Student: Our target is a PilZ domain-containing protein from Planctomycetota. Its site is a largely hydrophobic patch of strands, bordered by helix and loop residues, many of them charged.

The target sequence: MLRLSGTAPNMDVENAVRDLLEEDAFYDRIENRSAHREHLVRPVTMQIRGSSETILSFSRGVSAAGIGLITDVEIPERSTAVLTIESLKGGPVKVLAQCRWCRPFGANWKISGWQFINIHR

The starting 71-residue minibinder: MEEEEKLLEKVVERIIDFLEVRMADHIPPERRAEILAEAKAKLKGLNPIEKLLKIGEIFEEIEKIIEKAEQ

Modelled complex:
């Protein structure tokens, strides 16, 4: 299996992702909106291993196994990074992740898929 | 704390720029301008956290419009 979803998720990561997703569901209920939301939009700061630069991005979608991030720079496949995912209610969620793919998305935008490894320490 | 608010504001601006590009191949220019103007109006006066919640709603709305346009 060579697809992004083939790696078993970490339980601590699964709990953190669920908490992030529940933030949107909570607000959807209060505003009496449809609960069916496929996109989680949060600021994500990326600290790529081997680079001195910190990259500012935001999420497009998230699951227990991974996250889609949008950047204005290309991310090499297999890059490893600490992702700091901002939350609405708690402190940021820091996770170690690996880039599985990166695709151009008009103008200078890129979309990359990341696989979660574990909560970062 | 002020640093976190600046980060959120910067990200909201980047999301708006992204959404304009996202619509470009699917939605005519006049309609894109209307959608973006409405989105910016909805965000006006909101604090950074409120903007992030609202931009998530706008993001979803625009994706649905694009999805229908592709059918």
């Amino acid at each position: 299996m060579l697809r992004l979803s083939g790696t078993a998720p970490n339980m601590d990561v699964e709990n953190a992702v669920r908490d992030l997703l529940e933030e949107d569901a909570f607000y959807d209920r209060i505003e009496n909106r449809s609960a069916h939301r496929e996109h989680l939009v949060r600021p994500v700061t990326m600290q790529i291993r081997g680079s001195s630069e910190t990259i500012l991005s935001f999420s497009r979608g998230v699951s227990a196994a991974g996250i889609g991030l949008i950047t204005d720079v290309e991310i090499p496949e297999r890059s490893t990074a600490v992702l700091t995912i901002e939350s609405l209610k708690g402190g940021p969620v820091k996770v170690l992740a690996q880039c599985r793919w990166c695709r151009p998305f008009g103008a200078n935008w890129k979309i990359s898929g990341w696989q979660f490894i574990n909560i970062h320490r | 704390m002020e640093e976190e608010e600046k980060l959120l504001e910067k990200v909201v601006e980047r999301i708006i720029d992204f959404l304009e590009v996202r619509m470009a191949d699917h939605i005519p220019p006049e309609r894109r301008a209307e959608i973006l103007a409405e989105a910016k109006a909805k965000l006006k006066g909101l604090n950074p956290i409120e903007k992030l919640l609202k931009i998530g709603e706008i993001f979803e709305e625009i994706e649905k419009i694009i999805e229908k346009a592709e059918q």

Tutor: The binder meets that site with helices 1 and 3. All structures and binding outcomes here come from computation, not measurement.

Student: Binder Arg14, in helix 1, forms a salt bridge with target Asp72 and rests against Trp109. Does Arg14→Trp leave binding unchanged?

Tutor: No, predicted binding goes down, so the start remains the running best. The variant has no reliable pose, but losing the charge pair is a plausible cause.

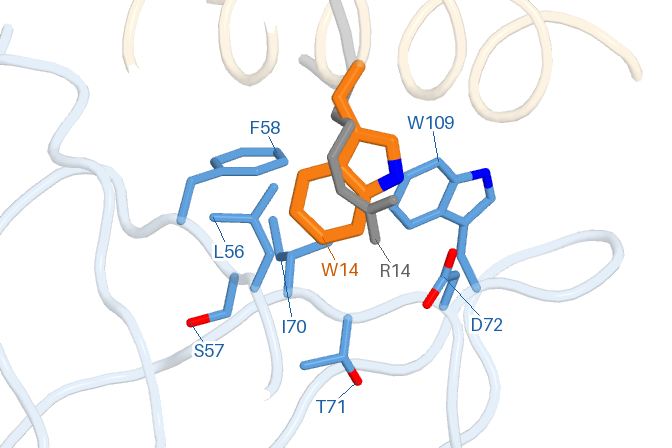
Arg14→Trp, with the old side chain gray, the new one orange, and target residues including Asp72 and Trp109 blue. Only one of the repeated predictions is pictured each time, with dashes for its possible hydrogen bonds; the text counts only contacts that most of the models share.

Student: In the same helix, Val11 touches target Pro43, Leu56 and Phe58. True or false: Val11→Met would boost affinity.

Tutor: False; computed affinity falls, and valine stays. The new contacts are uncertain, though methionine may be too long for this spot.

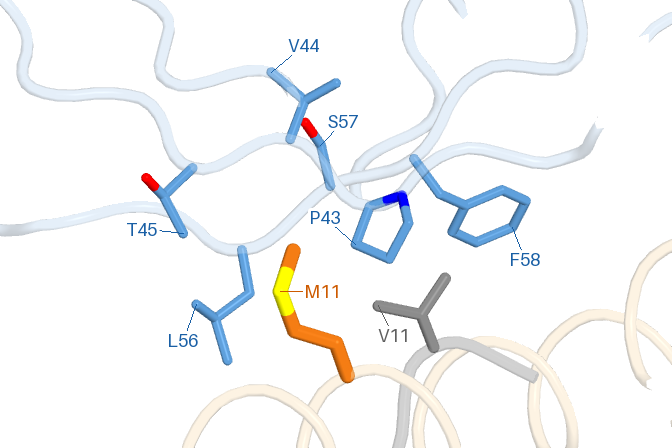
Val11→Met beside target Pro43, Leu56 and Phe58.

Student: Ile15 in helix 1 touches target Phe58, and Glu63 in helix 3 pairs with target Arg60. Predict the direction in which Ile15→Tyr with Glu63→Asp shifts affinity.

Tutor: Downward; affinity likely drops sharply, so neither is kept. No dependable pose emerges. Tyrosine might crowd Phe58, or the shorter aspartate might miss Arg60, but their effects cannot be separated.

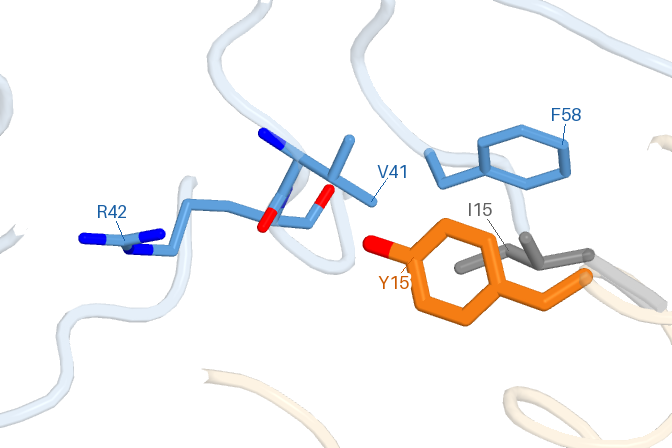
Ile15→Tyr, laid onto the earlier pose, near target Val41 and Phe58.

Student: Phe18, in helix 1, nestles among target Phe58, Ile70, Phe105 and Trp109. Phe18→Asn: keep or toss?

Tutor: Toss; modelled binding worsens greatly, and the binder cannot be placed with confidence. A small polar amide probably cannot replace a ring in that hydrophobic cluster.

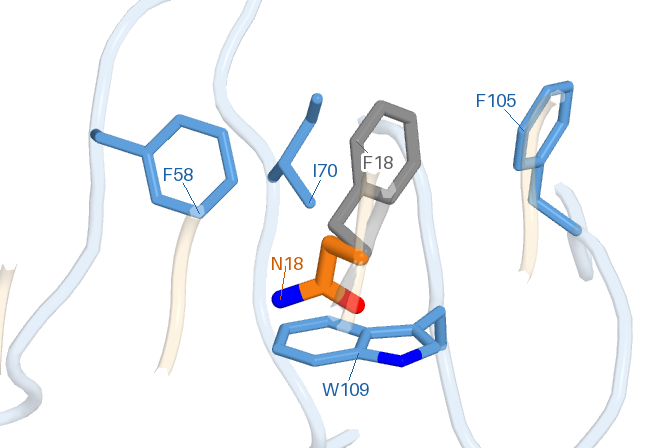
Phe18→Asn, laid onto the earlier pose, among target Phe58, Ile70, Phe105 and Trp109.

Student: Further along, Val21 lies against target Gly106, Ala107 and Trp109. What would you anticipate from Val21→Ser?

Tutor: A large predicted improvement, making this the running best. Serine hydrogen-bonds to the Ala107 backbone, and binder Glu60 gains contact with target His39. This loop edge seems to suit a small polar partner better than a branched hydrocarbon.

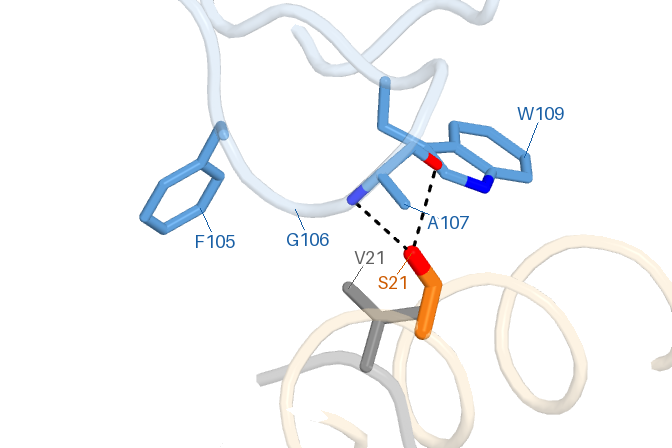
Val21→Ser beside target Gly106, Ala107 and Trp109.

Student: In that design, Phe59 of helix 3 touches target Val41, Phe58, Arg60 and Ile70. Does Phe59→Arg leave binding unchanged?

Tutor: No, predicted binding falls steeply, so phenylalanine stays. There is no trustworthy pose, but a positive charge would probably sit badly among hydrophobic groups and beside Arg60.

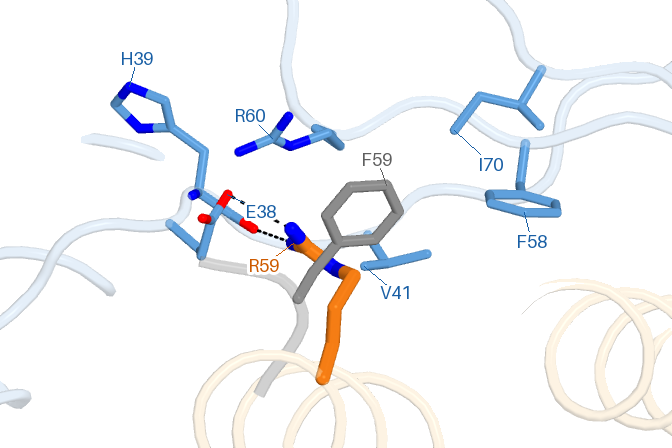
Phe59→Arg near target Val41, Phe58, Arg60 and Ile70.

Student: Binder Phe18 still meets target Phe58, Ile70, Phe105 and Trp109. True or false: Phe18→Tyr would boost affinity.

Tutor: False; expected affinity stays about level, and the running best keeps phenylalanine. Tyrosine touches the same residues, suggesting that the ring does the work and the hydroxyl is merely tolerated.

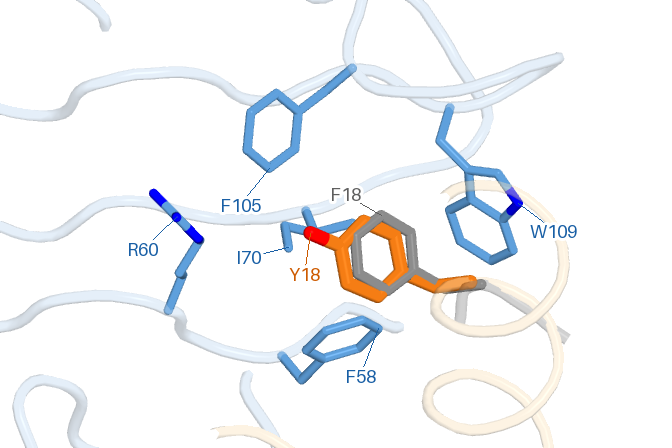
Phe18→Tyr among target Phe58, Ile70, Phe105 and Trp109.

Student: With Ser21 in place, binder Arg14 touches target Leu56 and Trp109 and pairs with Asp72. Which way does Arg14→Trp shift affinity now?

Tutor: Downward; affinity likely drops, so the variant is set aside. Tryptophan spreads over target Leu56, Ser57, Phe58, Asp72 and Trp109, but broader contact apparently does not repay the lost salt bridge.

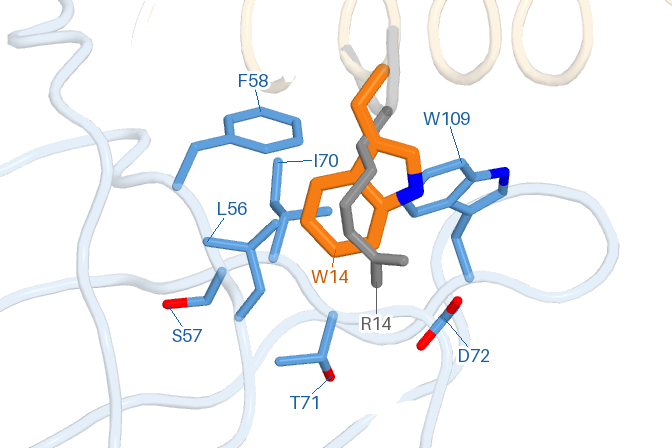
Arg14→Trp near target Leu56, Ser57, Phe58, Asp72 and Trp109.

Student: And Phe18→Asn in this background, taking the ring away from the cluster around target Phe58: keep or toss?

Tutor: Toss; predicted binding is again far worse, with no settled pose. The benefit of binder Ser21 seems unable to cover for the missing ring.

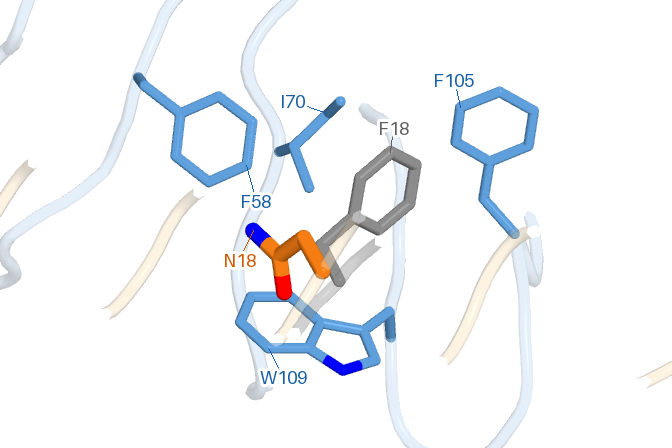
Phe18→Asn, laid onto the earlier pose, near target Phe58, Phe105 and Trp109.

Student: Binder Arg14 retains its target partners Leu56, Asp72 and Trp109, while Asp25, also in helix 1, has no steady one. What would you anticipate from Arg14→Lys with Asp25→Glu?

Tutor: An improvement in computed binding, and both join the running best. Lysine lets go of Trp109 but keeps Leu56 and the Asp72 salt bridge, while glutamate just grazes target Gly106 and Ala107. Lysine's fit or glutamate's longer reach could help; neither can be credited alone.

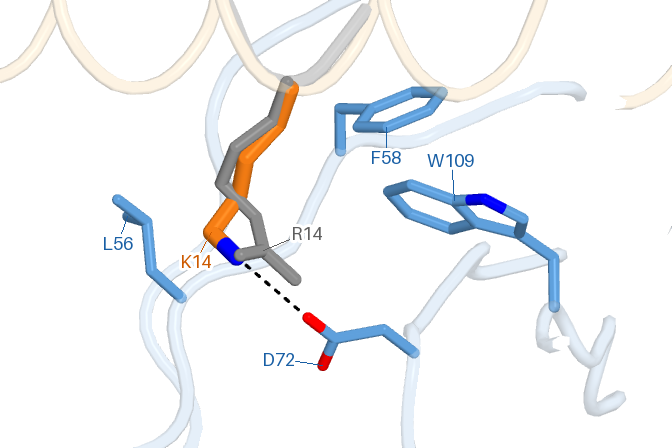
Arg14→Lys near target Leu56, Asp72 and Trp109.

Student: Leu53, in helix 3, contacts target Asp24, Tyr27, Arg37 and Leu88, and its backbone hydrogen-bonds to Arg37. Does Leu53→Ala leave binding unchanged?

Tutor: No, modelled binding goes down, so leucine stays. Alanine only brushes Leu88, and binder Glu57 loses its salt bridge to Arg37. A methyl group is probably too small to fill this space.

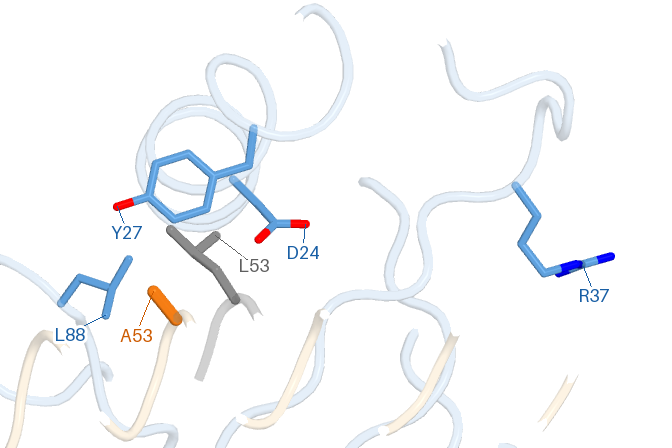
Leu53→Ala near target Asp24, Tyr27, Arg37 and Leu88.

Student: Glu4, early in helix 1, makes no lasting target contact. True or false: Glu4→Lys would boost affinity.

Tutor: True, predicted affinity rises, giving a new running best. Lysine lies against target Leu88 and hydrogen-bonds to the backbones of Ser87, Leu88 and Gly90. Its ammonium group can donate to loop carbonyls, as glutamate cannot, which likely explains the gain.

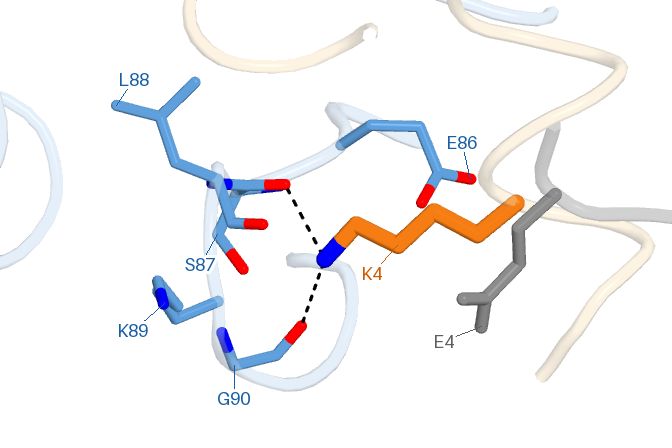
Glu4→Lys beside target Ser87, Leu88 and Gly90.

Student: Glu57, in helix 3, forms salt bridges with target Arg33 and Arg37 but sits near target Glu31. Predict the direction for Glu57→Lys.

Tutor: Neither direction; affinity is likely about unchanged, and glutamate stays. Lysine gives up both bridges and skims target Asp28. Binder Glu60 now pairs with Arg37, which may compensate, as may relief of the repulsion from Glu31.

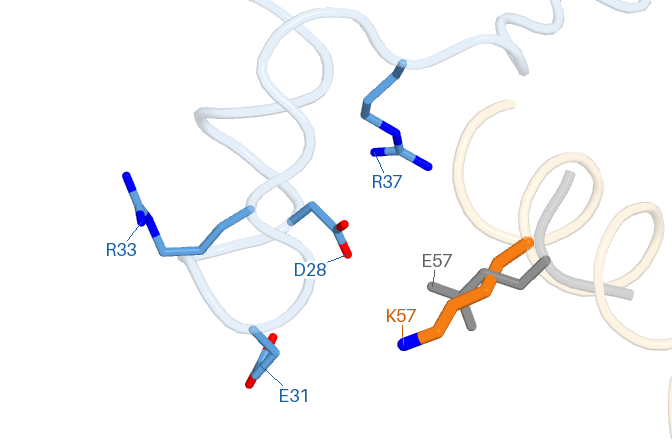
Glu57→Lys near target Asp28, Glu31, Arg33 and Arg37.

Student: Leu7, in helix 1, rests on target Pro43, Leu56 and Glu86. Leu7→Thr: keep or toss?

Tutor: Toss; expected binding worsens. Threonine hardly reaches Leu56, and binder Lys4 loses its hydrogen bonds to the loop. Leucine's bulk may both cover the patch and hold this end of the helix in position.

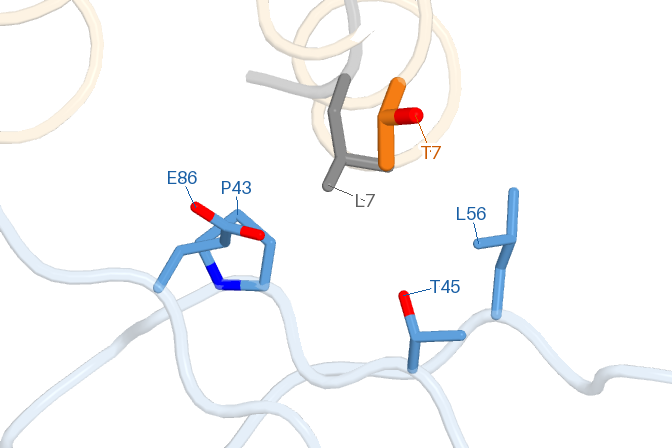
Leu7→Thr near target Pro43, Leu56 and Glu86.

Student: Binder Glu25 now touches target Gly106 and hydrogen-bonds to the Ala107 backbone. Binder Glu63 hydrogen-bonds to target His39 and pairs with Arg60. What would you anticipate from Glu25→Asp with Glu63→Leu?

Tutor: A large predicted decline, so both glutamates stay. Aspartate makes no steady contact, and leucine only grazes His39 and Arg60. Lost reach and lost charge could each contribute, in unknown shares.

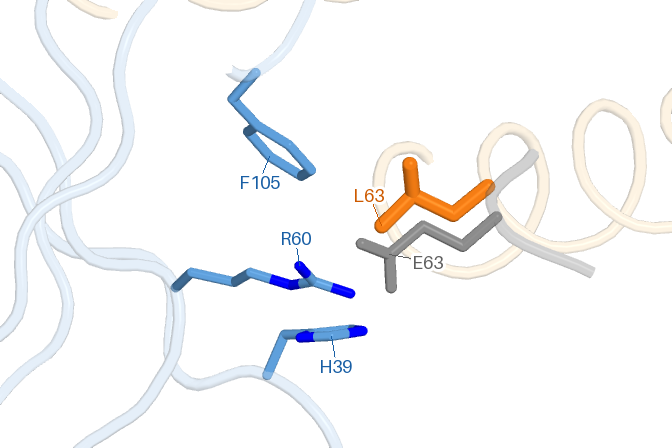
Glu63→Leu near target His39, Arg60 and Phe105.

Student: Binder Phe18 sits among target Phe58, Ile70, Phe105 and Trp109, and Leu52 in helix 3 touches target Val41 and Arg42. Does Phe18→Ile with Leu52→Asp leave binding unchanged?

Tutor: No, computed binding drops heavily, and neither is kept. With no credible pose, the cause is uncertain: isoleucine lacks the flat ring, while aspartate puts a charge where a hydrophobic contact was.

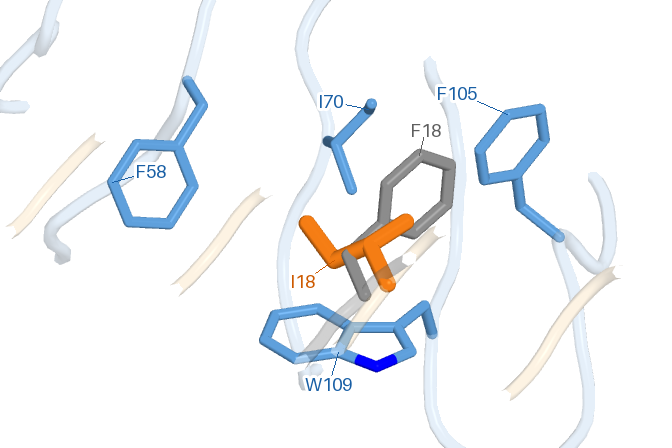
Phe18→Ile among target Phe58, Ile70, Phe105 and Trp109.

Student: Which design ranks best overall?

Tutor: The one carrying Glu4→Lys, Arg14→Lys, Val21→Ser and Asp25→Glu. It is predicted to bind far better than the start, with a confidently modelled interface.

Its sequence: MEEKEKLLEKVVEKIIDFLESRMAEHIPPERRAEILAEAKAKLKGLNPIEKLLKIGEIFEEIEKIIEKAEQ

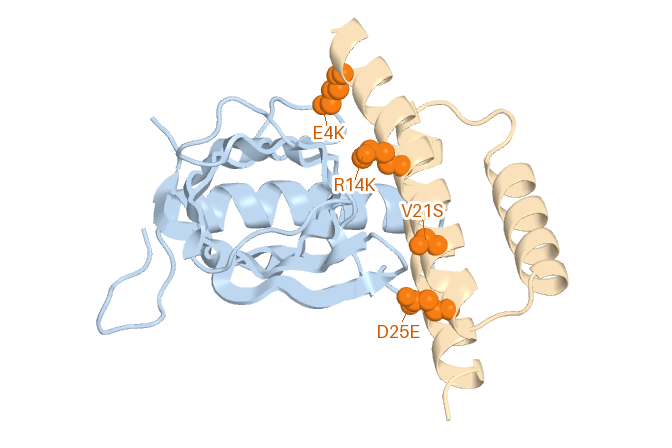
The final complex, with the target pale blue, the binder pale orange, and side chains that differ from the start as orange spheres.

Student: So what does this target want from a binder?

Tutor: The predictions favor a hydrophobic center with polar anchors around it. In the center, they favor an aromatic ring, phenylalanine or tyrosine, at binder position 18, facing target Phe58, Ile70, Phe105 and Trp109. Binder Phe59, Leu7, Leu53 and the compact Val11 each fare better than their replacements.

At the rim, they favor a positive charge at binder position 14 for target Asp72, lysine at 4 for the backbone around target Leu88, and serine at 21 for the backbone of target Ala107. Glutamates at binder positions 25 and 63 also look useful, though that evidence comes from paired substitutions. Position 57 tolerates charge reversal, so not every modelled salt bridge is needed.

They disfavor a small polar residue at 18, arginine at 59, methionine at 11, shrinking the leucines at 7 or 53, and trading the charge at 14 for aromatic bulk, even when that bulk touches more of the target.